# A nanobody against the iron-only hydrogenase system regulator

The iron-only hydrogenase system regulator from Lentisphaerota poses a problem of mixed chemistry. On its helices, the nonpolar L72 and A73 lie among the charged R69 and D74 and the polar N76 and S77, while nearby strands offer backbone groups and hydrophobic side chains. A binder has to cover the nonpolar patches without stranding the polar groups it buries. All structures and binding effects described here are computed rather than measured.

Target sequence: MAKKKKDNHIIVAIHVTDRVKQASRVQSVLTKYGGYIKTRIGLHEAKGKAASPNGLILLELVGADRCCRTVLADLNSVIGVEAKSVVFEH

Starting nanobody: QVQLVESGGGLVQPGGSLRLSCAASRSISGLLYMGWYRQAPGKERESVASHSSSLGTDYADSVKGRFTISRDNAKNTVYLQMNSLKPEDTAVYYCTTLYSSSLEPSWGQGTQVTVSS

Computed backbone of the complex, before any changes:
């Protein structure tokens, strides 16, 4: 008997080419979908004081099977942001 | 899988106008996102115009007021109207789209825009 009651695990990778300039716009999108975000990890080059303006954000989404593509669309519509997803089915 | 083909690029003098077209191999009425990027020689690719169905339209500061993204669903085509062109707009321009059936955007092959005297 199949037990089909668990959400897919969805990972969204977000590349930001000017994270200082775009931080508030990206955060607004993340706030809009905050109910679906289980985990958020920010990655950036932190070597010395000459940190890169580029950044990488990883999200783990839950309960987002219907809205994952809308999340991607909104993120990609922010200038300087490119977002992609990976889905692990359960 | 959608194929995107850009056209409408060319050589134009400063102050001129061009309209880029991006023909899609399938209906664009279901697009969640459409956008235009450009890449000048020796530079990273940068987004210049975008639209999502829920957040609307956004433009890079360098092109605001001069460029307009639009679409014609009947022709399955996304457009970039470029007015008041400057030499710094010289680049290969790429169309990108995201359908509700896809997990990442699709990209065209690009069209060259050259703004020069």
């Amino acid at each position: 008997m199949a037990k089909k009651k668990k959400d897919n695990h969805i990972i969204v990778a977000i590349h930001v080419t000017d994270r200082v300039k775009q931080a508030s716009r990206v955060q607004s999108v993340l706030t809009k979908y905050g109910g679906y975000i289980k985990t958020r990890i920010g990655l950036h080059e932190a070597k010395g004081k000459a940190a890169s303006p580029n950044g990488l954000i990883l999200l783990e989404l839950v309960g987002a099977d219907r809205c994952c593509r809308t999340v991607l669309a909104d993120l990609n519509s922010v200038i300087g942001v490119e977002a992609k997803s990976v889905v692990f089915e359960h | 899988q959608v194929q995107l083909v850009e056209s409408g690029g060319g050589l134009v003098q400063p102050g001129g106008s061009l309209r880029l077209s991006c023909a899609a191999s399938r209906s664009i009425s279901g697009l969640l996102y459409m956008g235009w990027y450009r890449q000048a020689p020796g530079k990273e690719r940068e987004s210049v115009a975008s639209h999502s169905s829920s957040l609307g339209t956004d433009y890079a500061d360098s092109v605001k007021g001069r460029f307009t993204i639009s679409r014609d669903n009947a022709k399955n085509t996304v457009y970039l109207q470029m007015n008041s062109l400057k030499p710094e707009d010289t680049a290969v321009y790429y169309c990108t789209t995201l359908y509700s059936s896809s997990l990442e955007p699709s990209w065209g092959q690009g069209t060259q825009v050259t703004v020069s005297s």

Numbering runs sequentially along each chain, not by an antibody scheme. Each variant is built on the parent sequence, meaning the best design at that point.

## CDR2 and CDR3 around the helices

Predicted binding by the L55→G variant falls far behind that of the parent sequence. In CDR2, the binder's L55 packs against the target's D74, whereas the glycine variant has no reliable docked arrangement. Removing the side chain and loosening the backbone could both contribute.

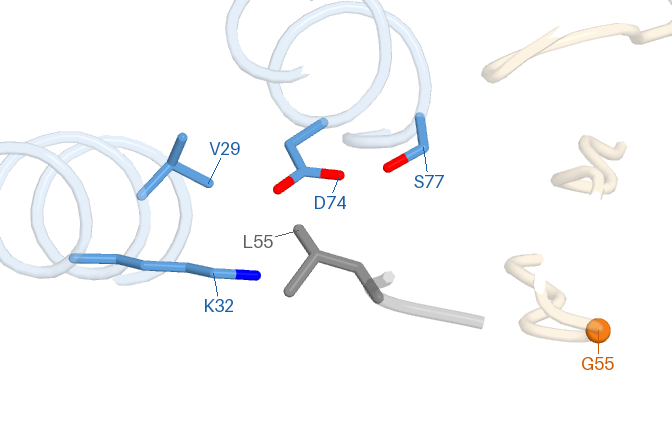
L55→G overlaid on the earlier pose near target V29, K32, D74 and S77, with the old side chain gray, the new residue orange and the target blue. The close-ups each come from a single predicted structure, whose polar contacts are dashed; the discussion ignores those that don't recur across predictions.

The D58→E/L103→F variant shows much poorer predicted binding. In the parent, D58 of CDR2 forms a salt bridge with target R25 and rests on I79, while L103 of CDR3 packs on target R69 and V87 and makes a backbone hydrogen bond to S85. Both replacements keep their chemical class but add size. The complex becomes uncertain, and neither can be blamed individually.

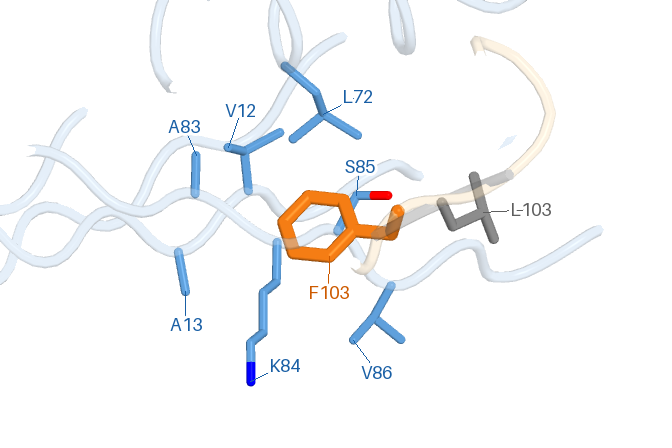
L103→F overlaid on the earlier pose, with target L72, A83, K84 and S85.

If S101→H goes ahead, the parent sequence is expected to remain by far the better binder. S101, in CDR3, only grazes target R69, and the histidine variant cannot be placed with confidence. So light a contact does not explain the loss, although a ring might crowd the loop.

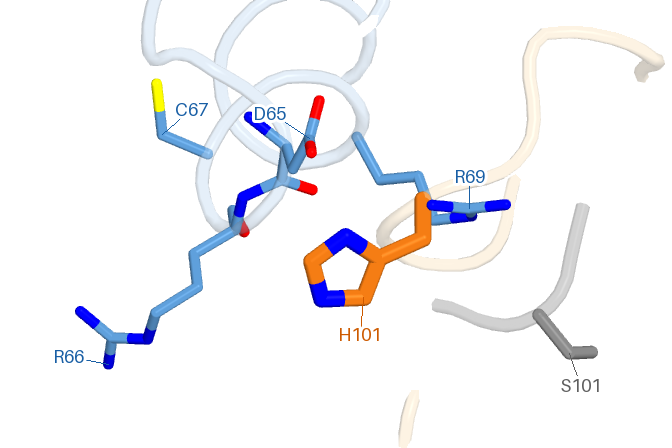
S101→H overlaid on the earlier pose, with target D65, R66 and R69.

Modelled binding by the D58→E/S100→K variant trails that of the parent sequence, and its position on the target is unresolved. The binder's S100 in CDR3 normally makes a backbone hydrogen bond to target R69, so lysine would bring positive charge close to an arginine. Glutamate at 58 has now appeared in two losing pairs, which raises suspicion without isolating it.

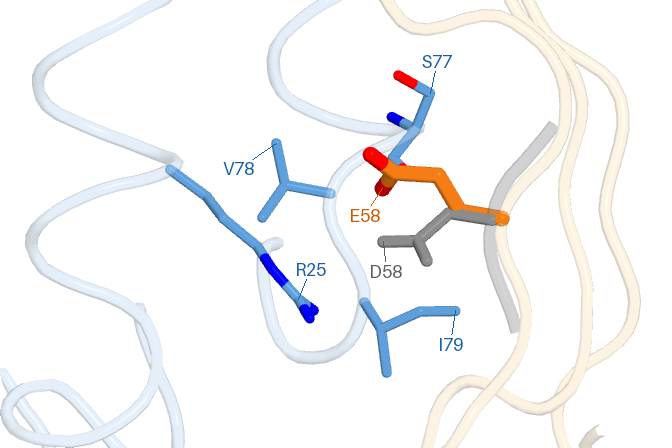
D58→E overlaid on the earlier pose, with target R25, S77 and I79.

## CDR1 and the neighbouring loops

The Y33→N variant shows poorer computed binding. The binder's Y33, in CDR1, lies across A73, N76 and S77 on the target helix, and with asparagine no dependable pose emerges. A short amide probably cannot replace the broad surface of the ring.

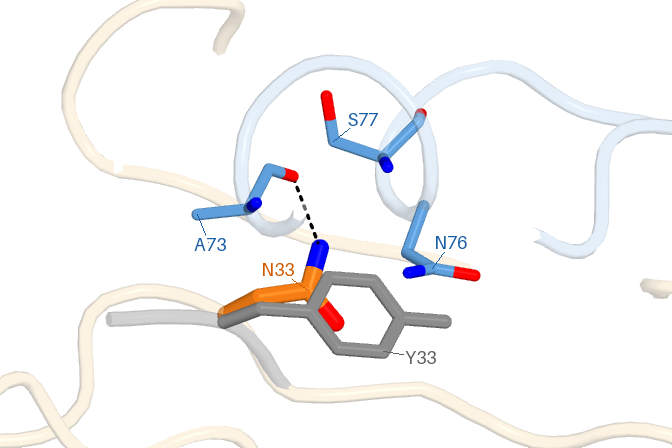
Y33→N in the binder, beside target A73, N76 and S77.

With S101→G, the parent sequence is predicted to stay well ahead, and the variant's docking is uncertain. Serine's marginal contact with target R69 again offers little explanation. Since both a larger and a smaller residue do badly, serine may help to hold the shape of CDR3.

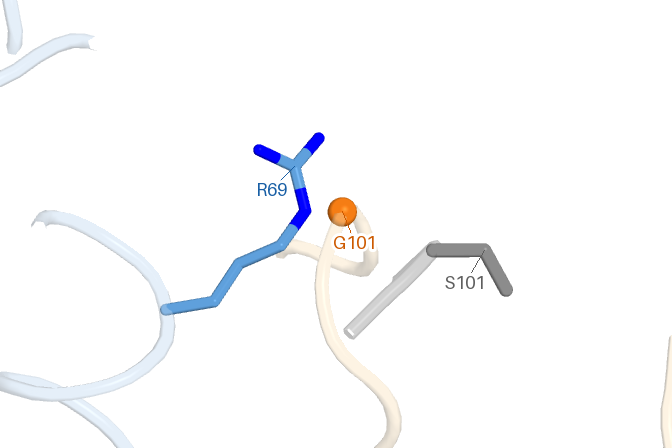
S101→G overlaid on the earlier pose, with target R69.

Predicted binding by the D58→W variant drops far below that of the parent sequence. Tryptophan cannot reproduce the salt bridge to target R25, and it brings a large ring to where aspartate meets I79. Crowding is plausible, but there is no trustworthy pose in which to check it.

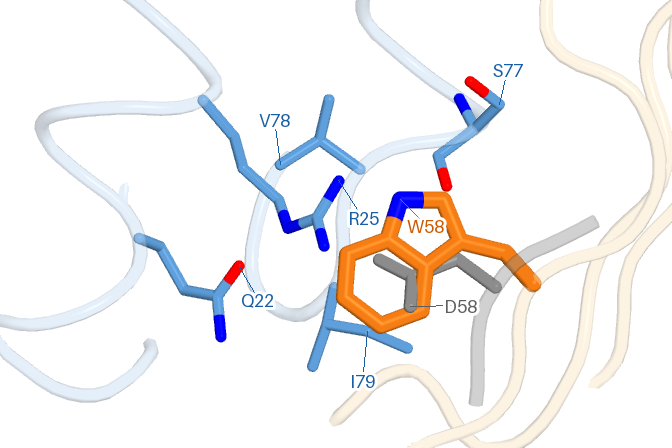
D58→W beside target Q22, R25 and I79.

The S54→V/L103→D variant shows much weaker modelled binding and no settled pose. The parent's S54, in CDR2, hydrogen-bonds to target K32 and D74, and valine has no hydroxyl to offer them. Aspartate at 103 would meanwhile put a charge against target V87. Either substitution could be responsible.

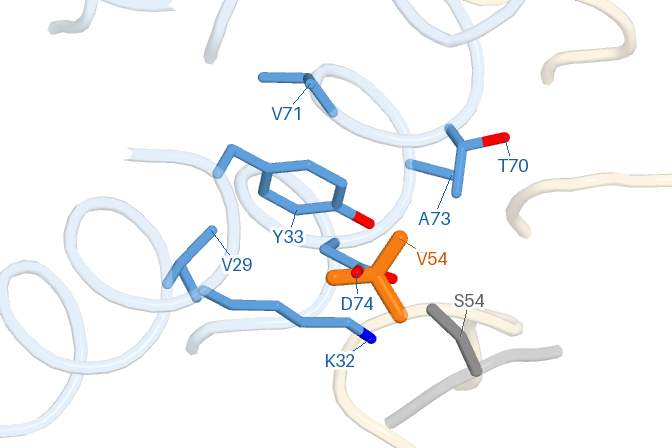
S54→V overlaid on the earlier pose, with target K32, T70 and D74.

If S54→D/Y59→V is adopted, the parent sequence is expected to be much the stronger binder. Aspartate at 54 might suit target K32 but could repel D74, and valine shortens a CDR2 residue that only brushes target I79. The variant lacks a credible pose, so these effects cannot be separated.

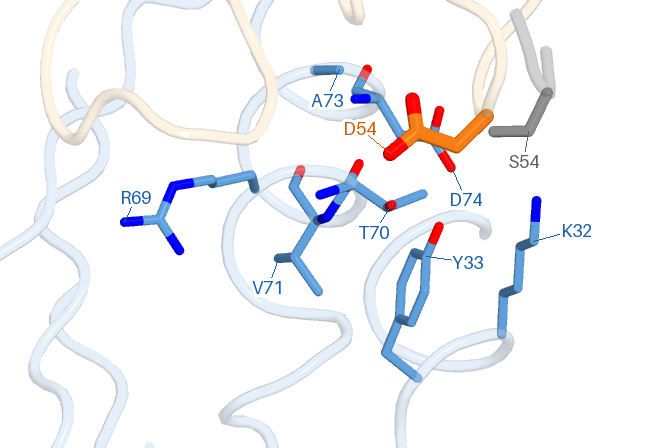
S54→D overlaid on the earlier pose, with target K32, T70 and D74.

Computed binding by the L55→F/E104→Y variant lags far behind that of the parent sequence. Phenylalanine enlarges the residue resting on target D74, while tyrosine replaces a CDR3 glutamate with no persistent target contact. The resulting complex is too uncertain to show which ring is unwelcome.

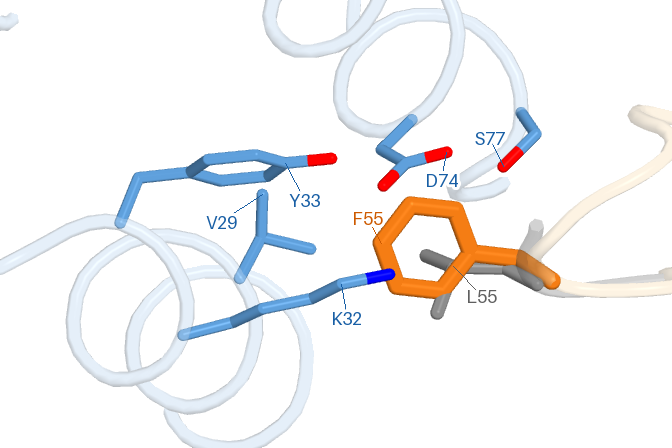
L55→F overlaid on the earlier pose, with target V29, K32 and D74.

## The strand edge and the CDR2 face

The L103→H variant shows better predicted binding and becomes the parent sequence. Histidine gives up leucine's packing on target R69 but retains the contact with V87 and the hydrogen bonding to S85, which now includes a backbone-to-backbone bond. A flat ring may let CDR3 sit more neatly against the strand.

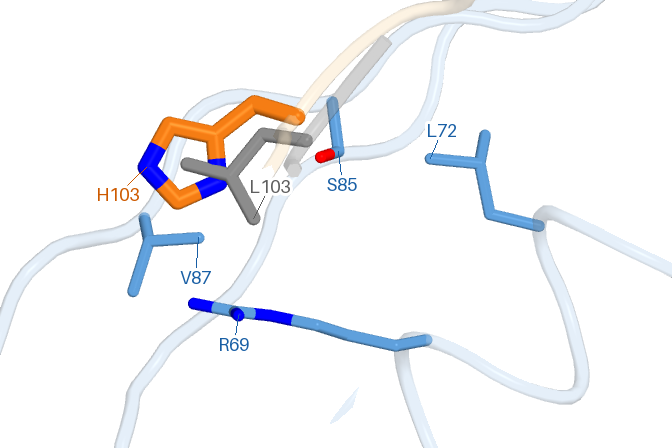
L103→H beside target R69, L72, S85 and V87.

With S50→A/D58→A, the parent sequence is predicted to be outperformed, and both substitutions are carried forward. In CDR2, A50 still packs on target S77 but loses serine's hydrogen bond to its backbone. A58 still packs on target I79 but gives up the salt bridge to R25. Polar groups pay a price for shedding water, and these may not have been repaying it, although the gain belongs only to the pair.

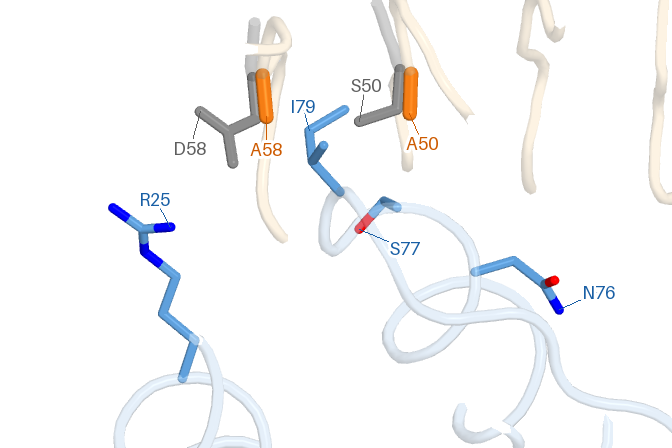
S50→A/D58→A beside target R25, N76, S77 and I79.

Modelled binding by the S52→N/L55→F variant falls short of that of the parent sequence. In CDR2, N52 keeps serine's hydrogen bonds to target D74 and S77, and trades packing on A73 for a bond to its backbone. F55 reaches target V29 as well as D74. However, the binder's unchanged S54 loses its hydrogen bonds to K32 and D74, suggesting that the larger neighbours gain contacts at its expense.

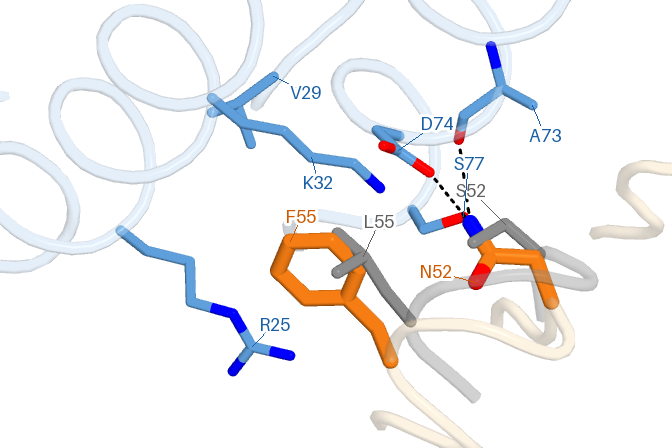
S52→N/L55→F beside target V29, K32, A73, D74 and S77.

## The helical face around A73

The Y33→H/S54→I variant shows far poorer computed binding and cannot be docked convincingly. Histidine offers a smaller ring to target A73, N76 and S77, while isoleucine removes the hydroxyl serving K32 and D74. Every replacement of S54 has accompanied a large loss, though always alongside another substitution.

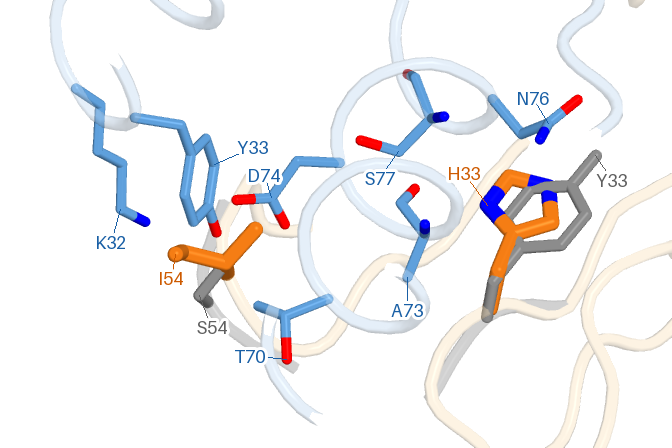
Y33→H/S54→I in the binder, overlaid on the earlier pose, with target K32, A73, D74, N76 and S77.

If A58→S/L98→D goes ahead, the parent sequence is expected to keep a wide lead, and the variant's placement is doubtful. The binder's L98, in CDR3, covers target L72 and A73, a patch where a carboxylate would find little compensation for leaving water. That seems the likelier cause, but serine also adds polarity beside target I79.

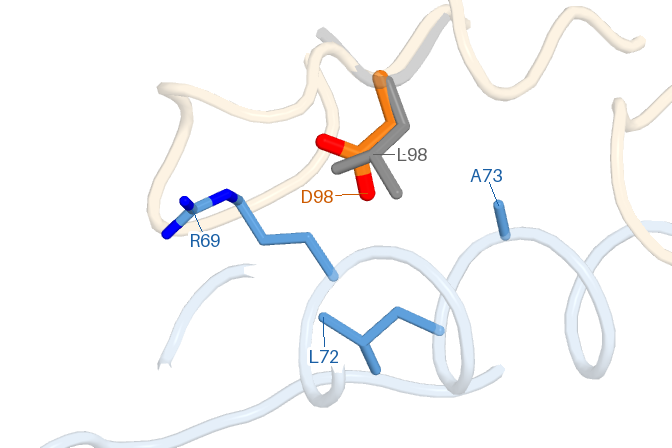
L98→D overlaid on the earlier pose, with target R69, L72 and A73.

Predicted binding by the Y33→S/L55→A variant trails that of the parent sequence. S33 keeps contact with target A73 but no longer covers N76 and S77, and A55 merely skims D74 and S77. The binder's L32 picks up packing on A73, apparently too little to offset the lost surface.

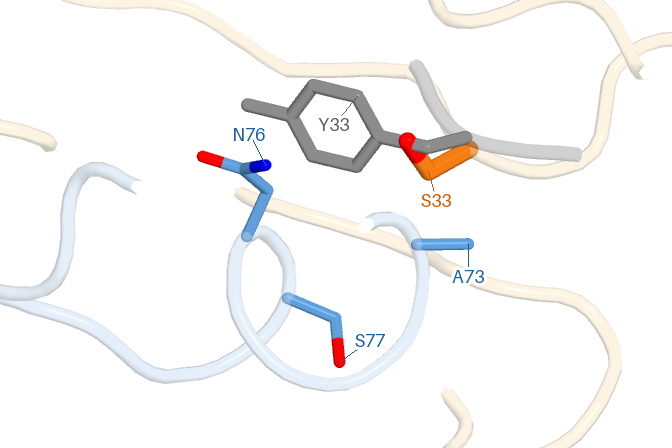
Y33→S in the binder, beside target A73, N76 and S77.

The Y33→R/H51→R variant shows much poorer modelled binding, with no well-defined pose. One arginine replaces the ring on the target helix, and the other replaces a CDR2 histidine that scarcely reaches target S77. Long, charged side chains probably fit this uncharged patch badly, though their separate effects are unknown.

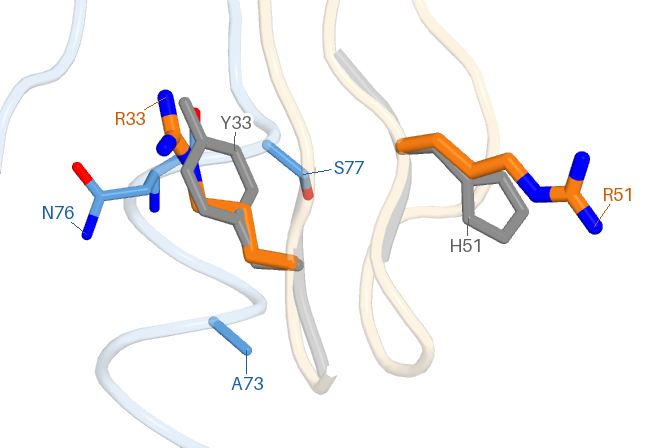
Y33→R/H51→R in the binder, overlaid on the earlier pose, with target A73, N76 and S77.

With Y33→E, the parent sequence is predicted to remain far superior. Glutamate exchanges the ring over target A73, N76 and S77 for a negative charge near D74, and the docking becomes unreliable. Taken together, the substitutions at 33 suggest a need for broad, neutral coverage.

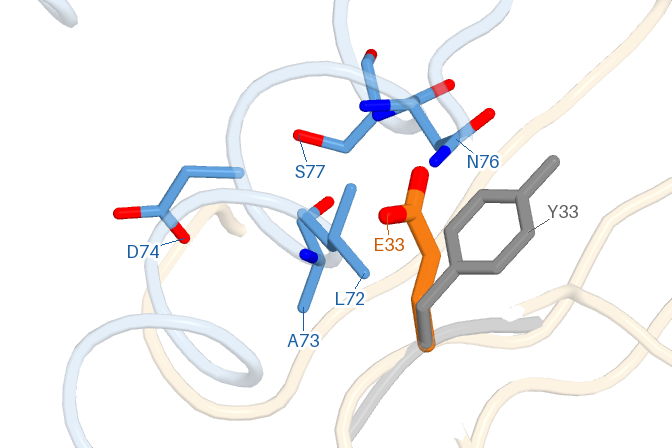
Y33→E in the binder, overlaid on the earlier pose, with target A73, D74, N76 and S77.

## CDR3 between helix and strands

Computed binding by the H103→F/P105→K variant surpasses that of the parent sequence, and both substitutions are kept. F103 preserves a backbone hydrogen bond to target S85 and extends its packing from V87 to I10, D65, R69 and L72. In the same loop, P105 hardly meets target N76 and A83, whereas K105 packs on N76 and E82, hydrogen-bonding to the former and forming a salt bridge with the latter. Elsewhere, the binder's L32 gains packing on target A73, and its Y37 loses a hydrogen bond to the V81 backbone.

Either substitution could supply the gain. Phenylalanine at 103 fared badly when paired with D58→E in the starting design, so that earlier loss may reflect its partner or its background.

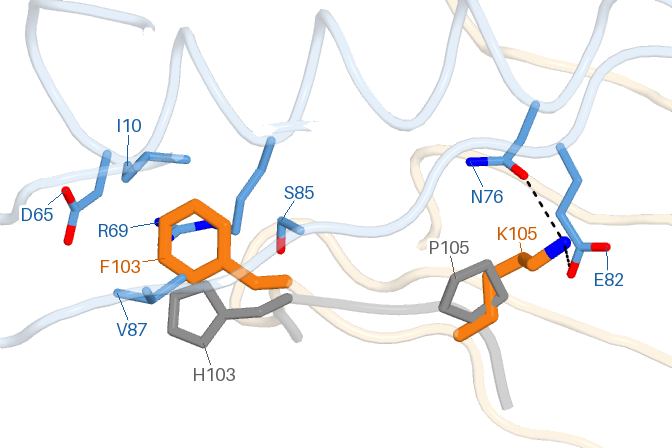
H103→F/P105→K beside target I10, D65, R69, N76, E82, S85 and V87.

## What this target wants from a binder

The best design overall carries S50→A/D58→A/L103→F/P105→K. It is predicted to bind far better than the starting nanobody, with a confidently modelled interface.

Final nanobody: QVQLVESGGGLVQPGGSLRLSCAASRSISGLLYMGWYRQAPGKERESVAAHSSSLGTAYADSVKGRFTISRDNAKNTVYLQMNSLKPEDTAVYYCTTLYSSSFEKSWGQGTQVTVSS

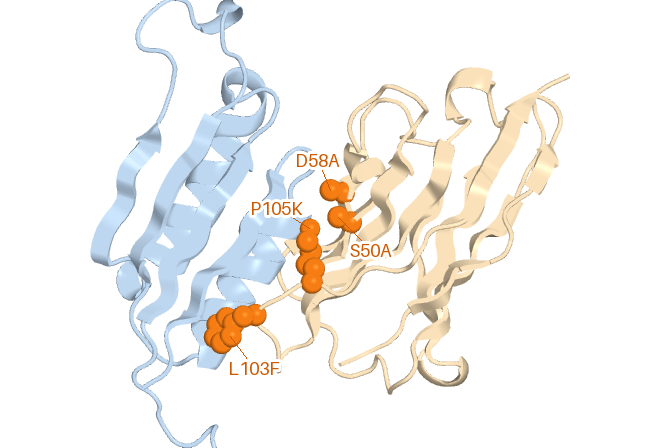
The whole final complex, with the target pale blue, the binder pale orange and side chains that differ from the start as orange spheres.

The predictions favor broad, uncharged coverage of the target helix, with the binder's Y33 over A73, N76 and S77, L98 on L72 and A73, and L32 on R69 and A73. Position 103 appears to suit a ring that packs on target V87 while a backbone hydrogen bond holds S85. Around these, the favored design has lysine at 105 for target N76 and E82, and keeps the framework salt bridges from R45 to target E82 and from D61 to target K21.

In CDR2, the predictions favor compact residues: serines at 52 and 54 for hydrogen bonds around target D74, leucine at 55 beside them, and alanines at 50 and 58 against target S77 and I79. They argue against shrinking or charging Y33, putting glycine at 55 or tryptophan at 58, and replacing S101 with glycine or histidine. On the weaker evidence of paired substitutions, they also discourage acids at 98 and 103, loss of the S54 hydroxyl, and extra bulk at 52 and 55.